The target is a HicB-like antitoxin domain protein from Enterocloster bolteae. Its site spans a helix bearing hydrophobic and acidic side chains, neighbouring strands, and loops.

Target sequence: MTFTYPAVFTPHKNDKGYHVTFPDLQCCEADGPDLEDAVEHAREAAYNWLYLEIEEKTFEFPPQTHMEDIRLEEGEFLKHIMVTVKLLPDND

Starting antibody Fv: VH: EVQLVESGGGLVQPGGSLRLSCAASGFRFRKYAMHWVRQAPGKGLEWVASIITLRGETYYADSVKGRFTISADTSKNTAYLQMNSLRAEDTAVYYCARGSRYYSSYNLFDYWGQGTLVTVSS VL: DIQMTQSPSSLSASVGDRVTITCRASQSIYYKLAWYQQKPGKAPKLLIYSADRLQSGVPSRFSGSRSGTDFTLTISSLQPEDFATYYCQQDYSSSATFGEGTKVEIK

Predicted complex (target, then binder):
Amino acid sequence: MTFTYPAVFTPHKNDKGYHVTFPDLQCCEADGPDLEDAVEHAREAAYNWLYLEIEEKTFEFPPQTHMEDIRLEEGEFLKHIMVTVKLLPDND
Amino acid sequence: EVQLVESGGGLVQPGGSLRLSCAASGFRFRKYAMHWVRQAPGKGLEWVASIITLRGETYYADSVKGRFTISADTSKNTAYLQMNSLRAEDTAVYYCARGSRYYSSYNLFDYWGQGTLVTVSS
Amino acid sequence: DIQMTQSPSSLSASVGDRVTITCRASQSIYYKLAWYQQKPGKAPKLLIYSADRLQSGVPSRFSGSRSGTDFTLTISSLQPEDFATYYCQQDYSSSATFGEGTKVEIK
């Protein structure tokens, strides 16, 4: 299955690279020395978050917050992070 | 809330063994890494061992490699540190700590137990 | 192994002072650095992660910064509850390492 969530990219003050947070994925964060690495690390963090959470029988997918509803600080921007997770049980 | 309670510390002679336990509650244990960090009396913090509970991967500081074994029992929400061939320099308070599961690294220790004292003395 | 060189080893300060503690990594660790506070007889507490991000529940007078392999913890206005020992820690490698600690004492 493919999941898409908005991610907030926060530039490091007086430095290169970005810190990444996910408004809809609690405690899901990443960091990269440039935009390409920050996106790749964010995708990996979201994959691990979803993979681990999906194994719980009571898990419900977080709703995707609409980008218009996400408050940004100066210099921050949004990107949608798309992740594909294989949902097959261990017996496959 | 998140709680980590260490037990199993005590006095032991050099060459002896102890097993420490870390009982965890208030979070989904199998979703996190667990760590042991020690502090000799009047000294700084020293990482000892880590286990990625979901995958069973383990990591050890060079000072304990071959002597200590970290393990976890997800059915009991408990991490263990088996300490063998103990030396005087292993004398410390041993903390268990929870590692973040989502920050690309498991070595961010966001919650700590109160510690258990291990004394290795003749 | 990645060595973390922390300085000073101790300092004396008064309530209201600005306090700065530094930590240097022996190699690039990017932003993979945490700061912990430890009070006597207590377990360490996470203050800062990712070099400059504040852990939930930590007062805003604490801040972190990075310049290359040099990292700084700053307390903008020291409070009575801030007298403690502070440790940096790299989380870049699977072999976590701590700085030697900085004891902040009342003047």

Numbering is sequential along each chain; binder residues are marked VH or VL, and unmarked residues are the target's. Initially, VH meets the helix from Leu52 to Glu56, VL covers His12, Asp15, His19 and Asp31 to Pro33, and both reach Glu29. All structures and binding outcomes here are predictions about the interface, untested by experiment.

## Step 1: VH 31 and 102

With VH Lys31→Arg and VH Tyr102→Phe, the design is expected to be a stronger binder than the start, and both edits are kept. The lysine touched Leu52 and Glu56; the arginine retains Leu52, packs against Trp49, hydrogen-bonds to its backbone and forms a salt bridge with Glu53. VH Phe102 leaves Cys27 and only brushes Glu29, so the arginine seems the likelier contributor, though neither edit is isolated.

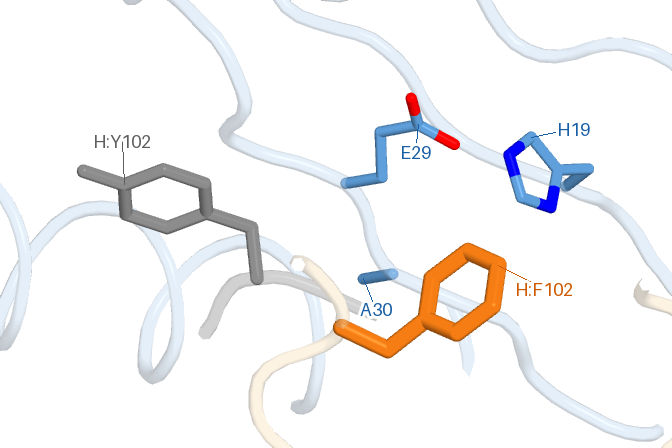
VH Tyr102→Phe near His19, Glu29 and Ala30, with the old side chain gray, the new one orange and target residues blue. In every panel, a dashed line is a polar contact in that particular model; the text follows the consensus of the predictions, so the two can differ.

## Step 2: VH 102 and 103, VL 49

VH Phe102→Val, VH Tyr103→Ile and VL Tyr49→Ala are expected to give a weaker binder than the best design so far. The pose shifts, and both new VH residues meet Leu52. VL Ala49 loses the hydrogen bond to Glu29, while VH Arg28 trades salt bridges with Glu53 and Glu56 for one with Glu60.

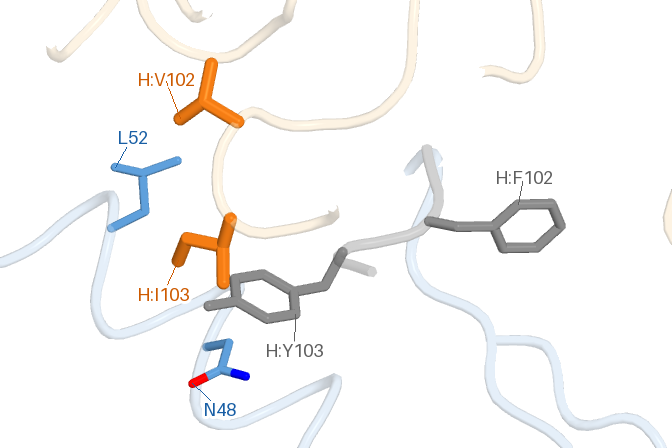
VH Tyr103→Ile and VH Phe102→Val with Asn48 and Leu52.

## Step 3: VH 102, VL 53

Combining VH Phe102→Asn with VL Arg53→Leu is expected to make a much weaker binder. No reliable pose emerges, leaving the new contacts unknown. VL Arg53 lay against His19, and its charge may suit the acidic surroundings.

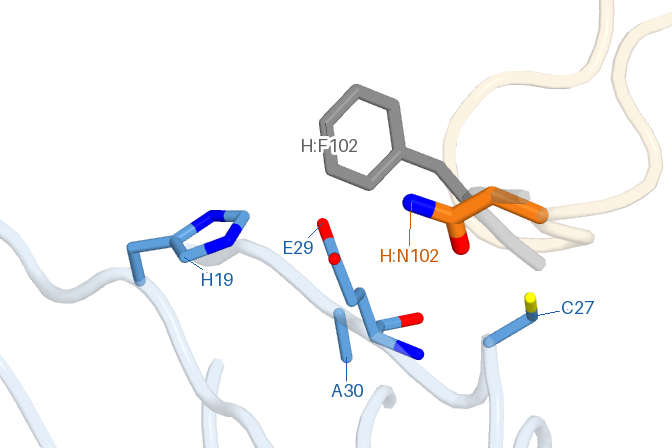
VH Phe102→Asn near His19, Cys27 and Glu29.

## Step 4: VH 28, 102 and 104

After VH Arg28→Lys, VH Phe102→Ile and VH Ser104→Pro, expected binding is about the same, and the edits are not kept. VH Lys28 loses the bridges to Glu53 and Glu56, but VH Arg30 and VH Arg31 pick up Glu56, perhaps compensating. VH Ile102 rests against Glu29, while VH 104 still has no lasting contact.

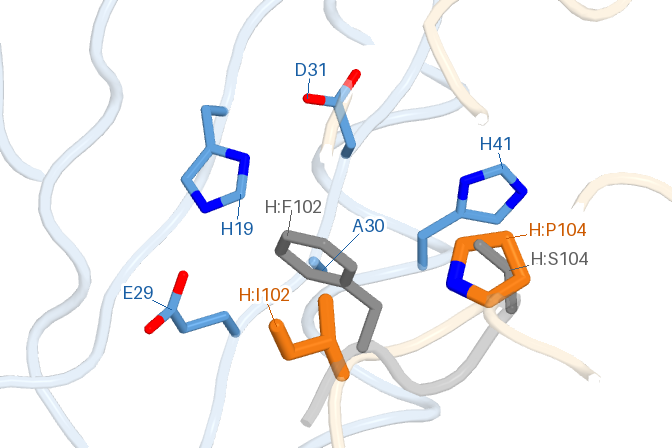
VH Phe102→Ile and VH Ser104→Pro near Glu29, Asp31 and His41.

## Step 5: VH 102, VL 53

A variant with VH Phe102→Tyr and VL Arg53→Leu is expected to be a much weaker binder. It cannot be placed with confidence. Since the starting design accommodates VH Tyr102, suspicion falls on VL Leu53, shared with step 3.

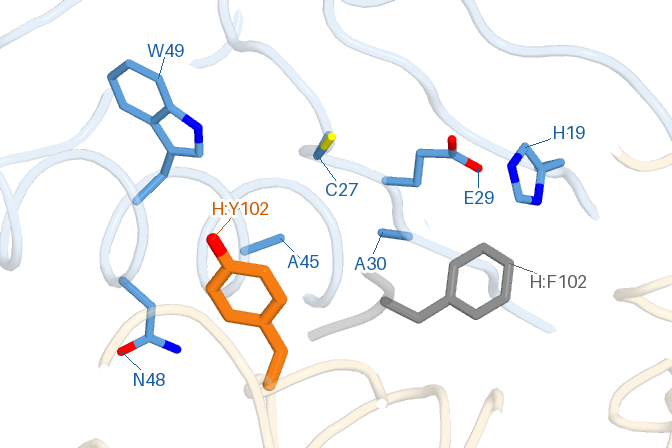
VH Phe102→Tyr, overlaid on the earlier pose, near Cys27, Glu29 and Trp49.

## Step 6: VH 31, VL 49

VH Arg31→Ile and VL Tyr49→Leu leave expected binding essentially unchanged and are not carried forward. The isoleucine holds only Leu52, and the leucine cannot hydrogen-bond to Glu29. A shifted pose brings VH Arg101 against Trp49 and Leu52, possibly offsetting these losses.

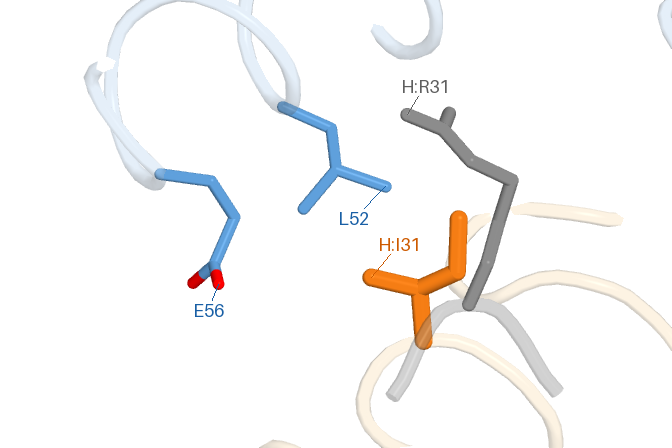
VH Arg31→Ile with Leu52 and Glu56.

## Step 7: VH 28 and 103

From VH Arg28→Ala and VH Tyr103→Arg, a weaker binder is expected. The alanine forfeits the bridges to Glu53 and Glu56, and VH 103 exchanges packing against Ala45 and Asn48 for a glancing contact with Glu29. VL Tyr49 also loses its hydrogen bond to Glu29.

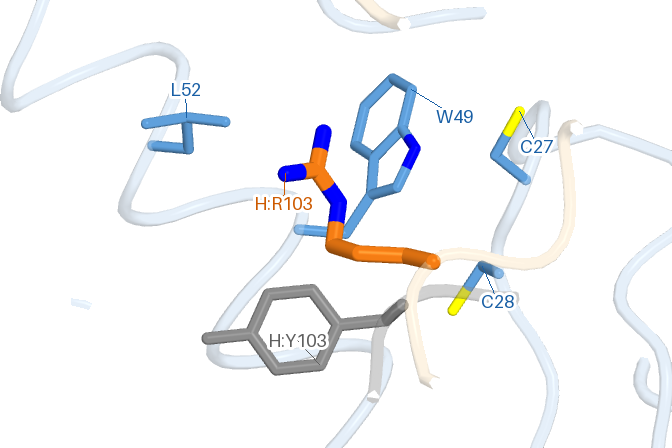
VH Tyr103→Arg near Cys27, Trp49 and Leu52.

## Step 8: VH 30, VL 30

VH Arg30→Met with VL Tyr30→Lys is expected to yield a much weaker binder. The arginine only skirted Leu52, Glu55 and Glu56, while the tyrosine rested on Pro33. Lost attraction to the acidic helix may matter, but there is no dependable pose to show it.

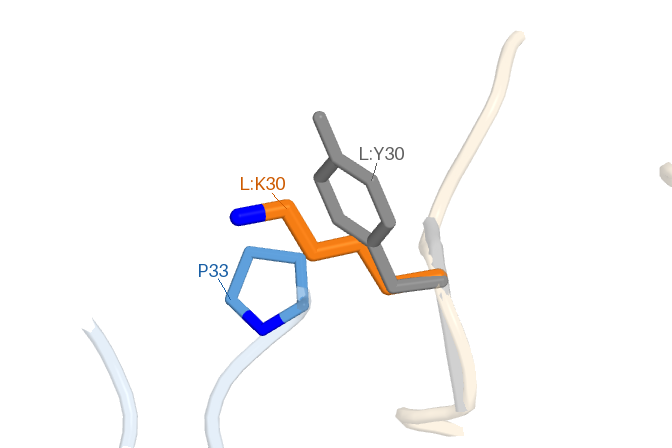
VL Tyr30→Lys, overlaid on the earlier pose, beside Pro33.

## Step 9: VH 31, VL 31

Carrying VH Arg31→Glu and VL Tyr31→Val, the design is expected to be a much weaker binder. Its placement is uncertain. Glutamate would plausibly repel Glu53, the arginine's partner, and valine may be too short to replace a ring against His12 and Asp15.

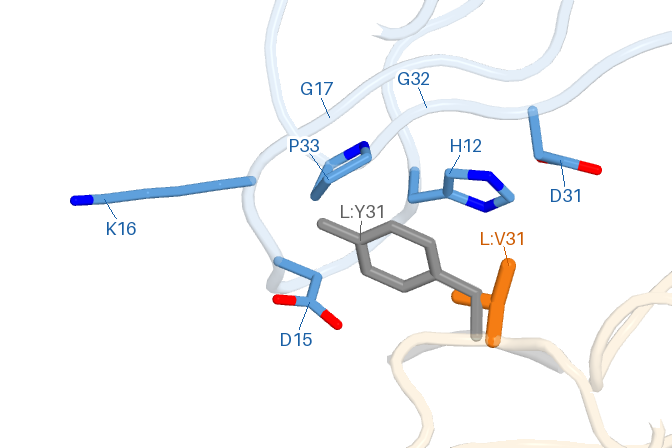
VL Tyr31→Val near His12, Asp15 and Pro33.

## Step 10: VL 31 and 49

VL Tyr31→Phe and VL Tyr49→Asn are expected to produce a weaker binder. The pose is unresolved. Phenylalanine preserves the ring that met His12 and Asp15, whereas the short asparagine may fail to reach Glu29.

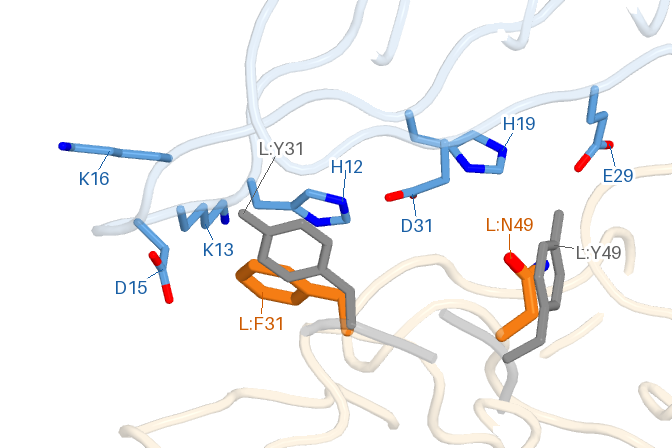
VL Tyr31→Phe and VL Tyr49→Asn with His12, Asp15, His19 and Glu29.

## Step 11: VH 28 and 103, VL 53

With VH Arg28→Tyr, VH Tyr103→Phe and VL Arg53→Gly, a much weaker binder is expected. No trustworthy pose is found. Removing two arginines, one paired with Glu53 and Glu56 and one against His19, probably matters more than removing the hydroxyl at VH 103.

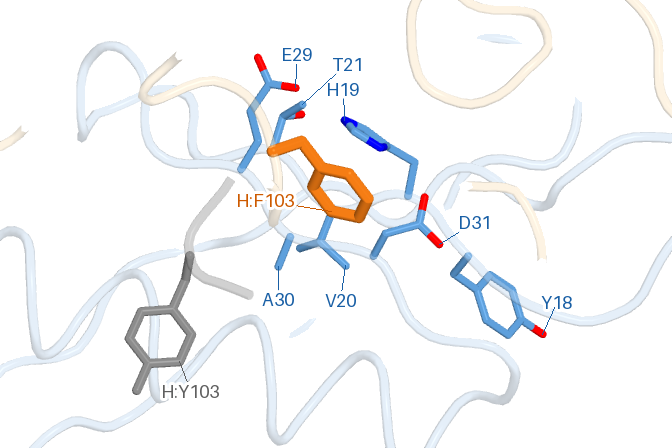
VH Tyr103→Phe, overlaid on the earlier pose, near His19, Glu29 and Ala30.

## Step 12: VH 30 and 55

The variant bearing VH Arg30→Glu and VH Arg55→Tyr is expected to be a much weaker binder. Its contacts cannot be assigned. VH Arg55 had no stable partner to lose, so repulsion of VH Glu30 by the target's Glu55 and Glu56 is the more plausible cause.

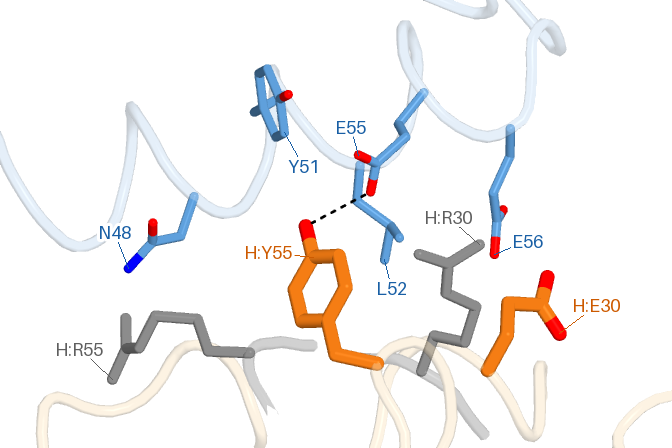
VH Arg30→Glu and VH Arg55→Tyr near Asn48, Glu55 and Glu56.

## Step 13: VH 101, VL 31

Together, VH Arg101→Asn and VL Tyr31→Asp are expected to make a much weaker binder. The first removes the charge that paired with Glu29; the second puts an acid where a ring met His12 and Asp15. Either could hurt, but the pose is too uncertain to tell.

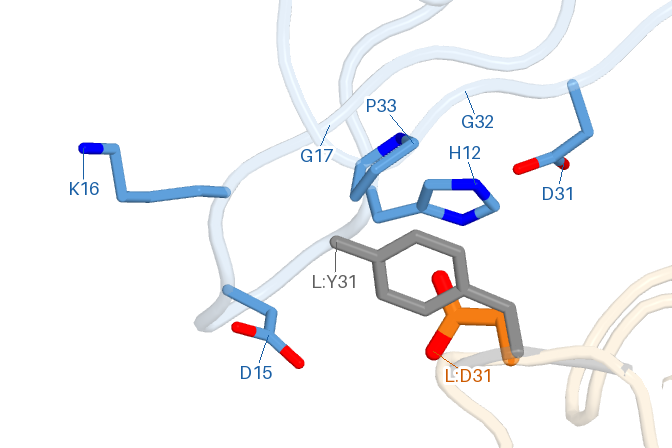
VL Tyr31→Asp, overlaid on the earlier pose, near His12 and Asp15.

## Step 14: VH 101, VL 53

After VH Arg101→Met and VL Arg53→Gln, the design is expected to be a weaker binder. Methionine gives up the Glu29 salt bridge and merely grazes Cys27, while glutamine stays against His19. Losing two positive charges near an acidic surface may explain the decline.

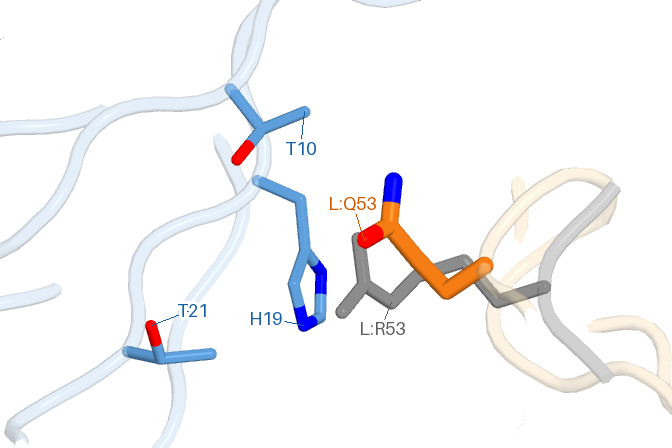
VL Arg53→Gln with Thr10, His19 and Thr21.

## Step 15: VL 30 and 31

VL Tyr30→Asp and VL Tyr31→Phe are expected to give a much stronger binder, which becomes the best design so far. The aspartate keeps the contact with Pro33, and the phenylalanine adds Gly17 to His12 and Asp15. VL Tyr49 now packs against His19, VL Ser50 hydrogen-bonds to it, and VH Arg30 pairs with Glu56, suggesting a better overall fit. VL Phe31 also appeared in step 10, so any benefit seems to depend on the accompanying edit.

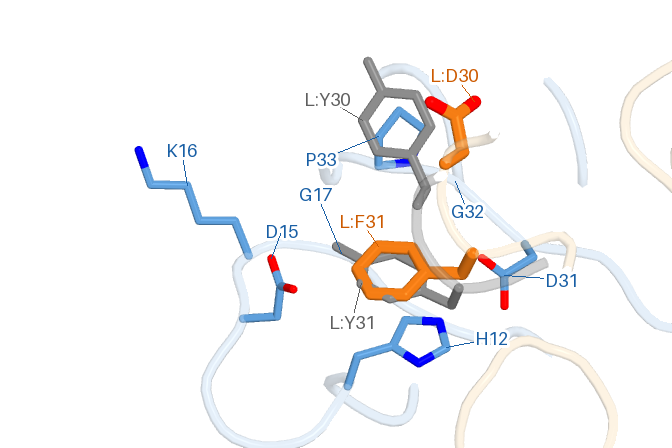
VL Tyr31→Phe and VL Tyr30→Asp with His12, Asp15, Gly17 and Pro33.

## Step 16: VH 31, VL 30 and 50

From VH Arg31→Met, VL Asp30→Thr and VL Ser50→Asp, a much weaker binder is expected. The complex has no well-defined pose. Methionine cannot form the Glu53 salt bridge, and VL Asp50 replaces a hydrogen-bond partner of His19 with a charge that the target's Asp31 may repel.

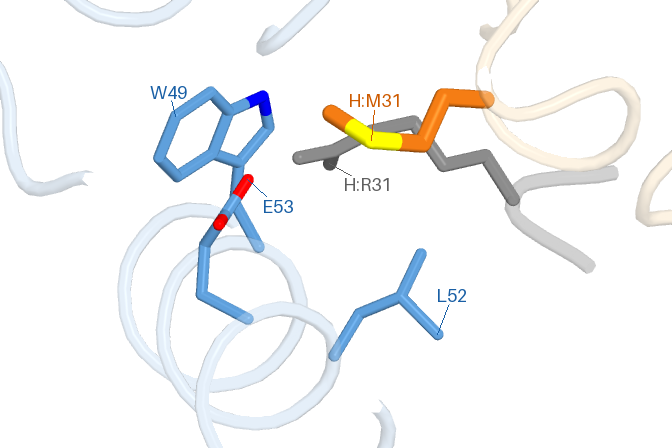
VH Arg31→Met with Trp49, Leu52 and Glu53.

## Step 17: VH 54, 55 and 101

With VH Leu54→Phe, VH Arg55→Tyr and VH Arg101→Tyr, the design is expected to be a stronger binder, and all three edits are kept. Where leucine scarcely reached the helix, phenylalanine lies against Tyr51, Leu52 and Glu55. VH Tyr55 brushes Asn48, and VH 101 trades a hydrogen bond to the Asn48 backbone for a light touch on Leu52. The phenylalanine's packing is a plausible, though unisolated, source of the gain.

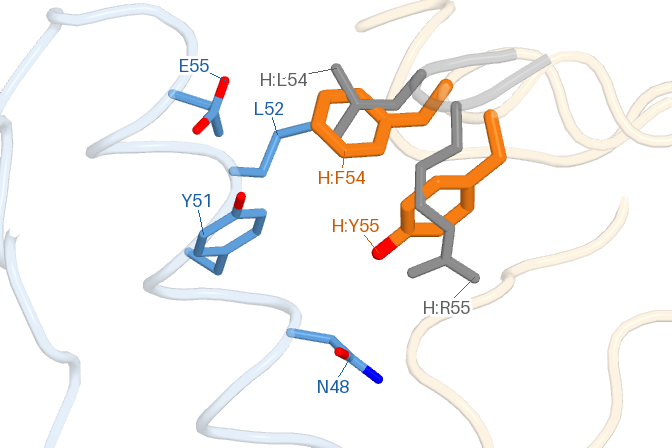
VH Leu54→Phe and VH Arg55→Tyr with Asn48, Tyr51, Leu52 and Glu55.

## Step 18: VH 31, VL 31

Restoring two starting residues, through VH Arg31→Lys and VL Phe31→Tyr, is expected to make a much weaker binder than the best design so far. Lysine keeps the Glu53 bridge but loses Trp49. Tyrosine gains a hydrogen bond to Asp15 but loses Gly17 and Pro33, and VL Asp30 also leaves Pro33. Close fit appears to matter alongside charge.

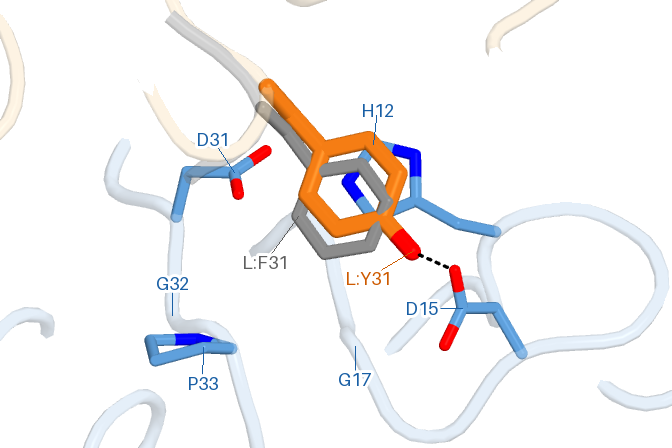
VL Phe31→Tyr with His12, Asp15, Gly17 and Pro33.

## What the predictions favor

The best design overall comes from step 17, includes the edits of steps 1 and 15, and is expected to be a much stronger binder than the start.

Final sequence: VH: EVQLVESGGGLVQPGGSLRLSCAASGFRFRRYAMHWVRQAPGKGLEWVASIITFYGETYYADSVKGRFTISADTSKNTAYLQMNSLRAEDTAVYYCARGSYFYSSYNLFDYWGQGTLVTVSS VL: DIQMTQSPSSLSASVGDRVTITCRASQSIDFKLAWYQQKPGKAPKLLIYSADRLQSGVPSRFSGSRSGTDFTLTISSLQPEDFATYYCQQDYSSSATFGEGTKVEIK

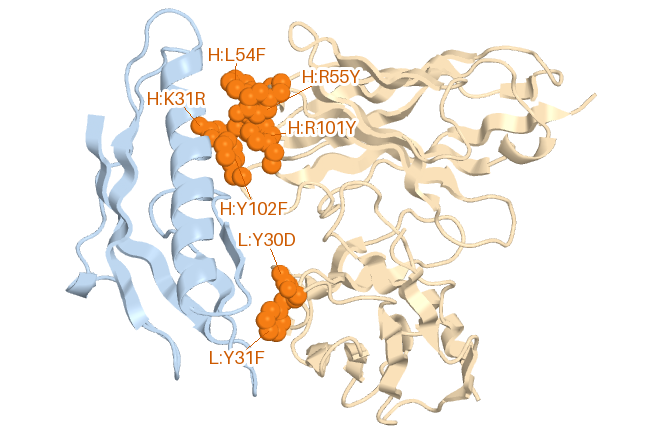
The final complex, with the target pale blue, the binder pale orange and side chains that differ from the start as orange spheres.

Along the helix, the predictions favor positive charge beside broad packing: arginines at VH 28, 30 and 31 for Glu53 and Glu56, with VH Arg31 also engaging Trp49, and phenylalanine at VH 54 against Tyr51 and Leu52. On the strands, they favor VH Tyr103 against Glu29 and Ala30, with VL Tyr49, VL Ser50 and VL Arg53 supplying hydrogen bonds across His19, Glu29 and Asp31. At the loops, they favor a nonpolar ring at VL 31 alongside VL Asp30, while VL Arg66 pairs with Asp15.

VH 101 and 102 appear more adaptable. Because edits always came in groups, the cautions are inferences: the predictions disfavor acids at VH 30, VH 31, VL 31 and VL 50, short replacements for VL Tyr49, and the loss of VL Arg53.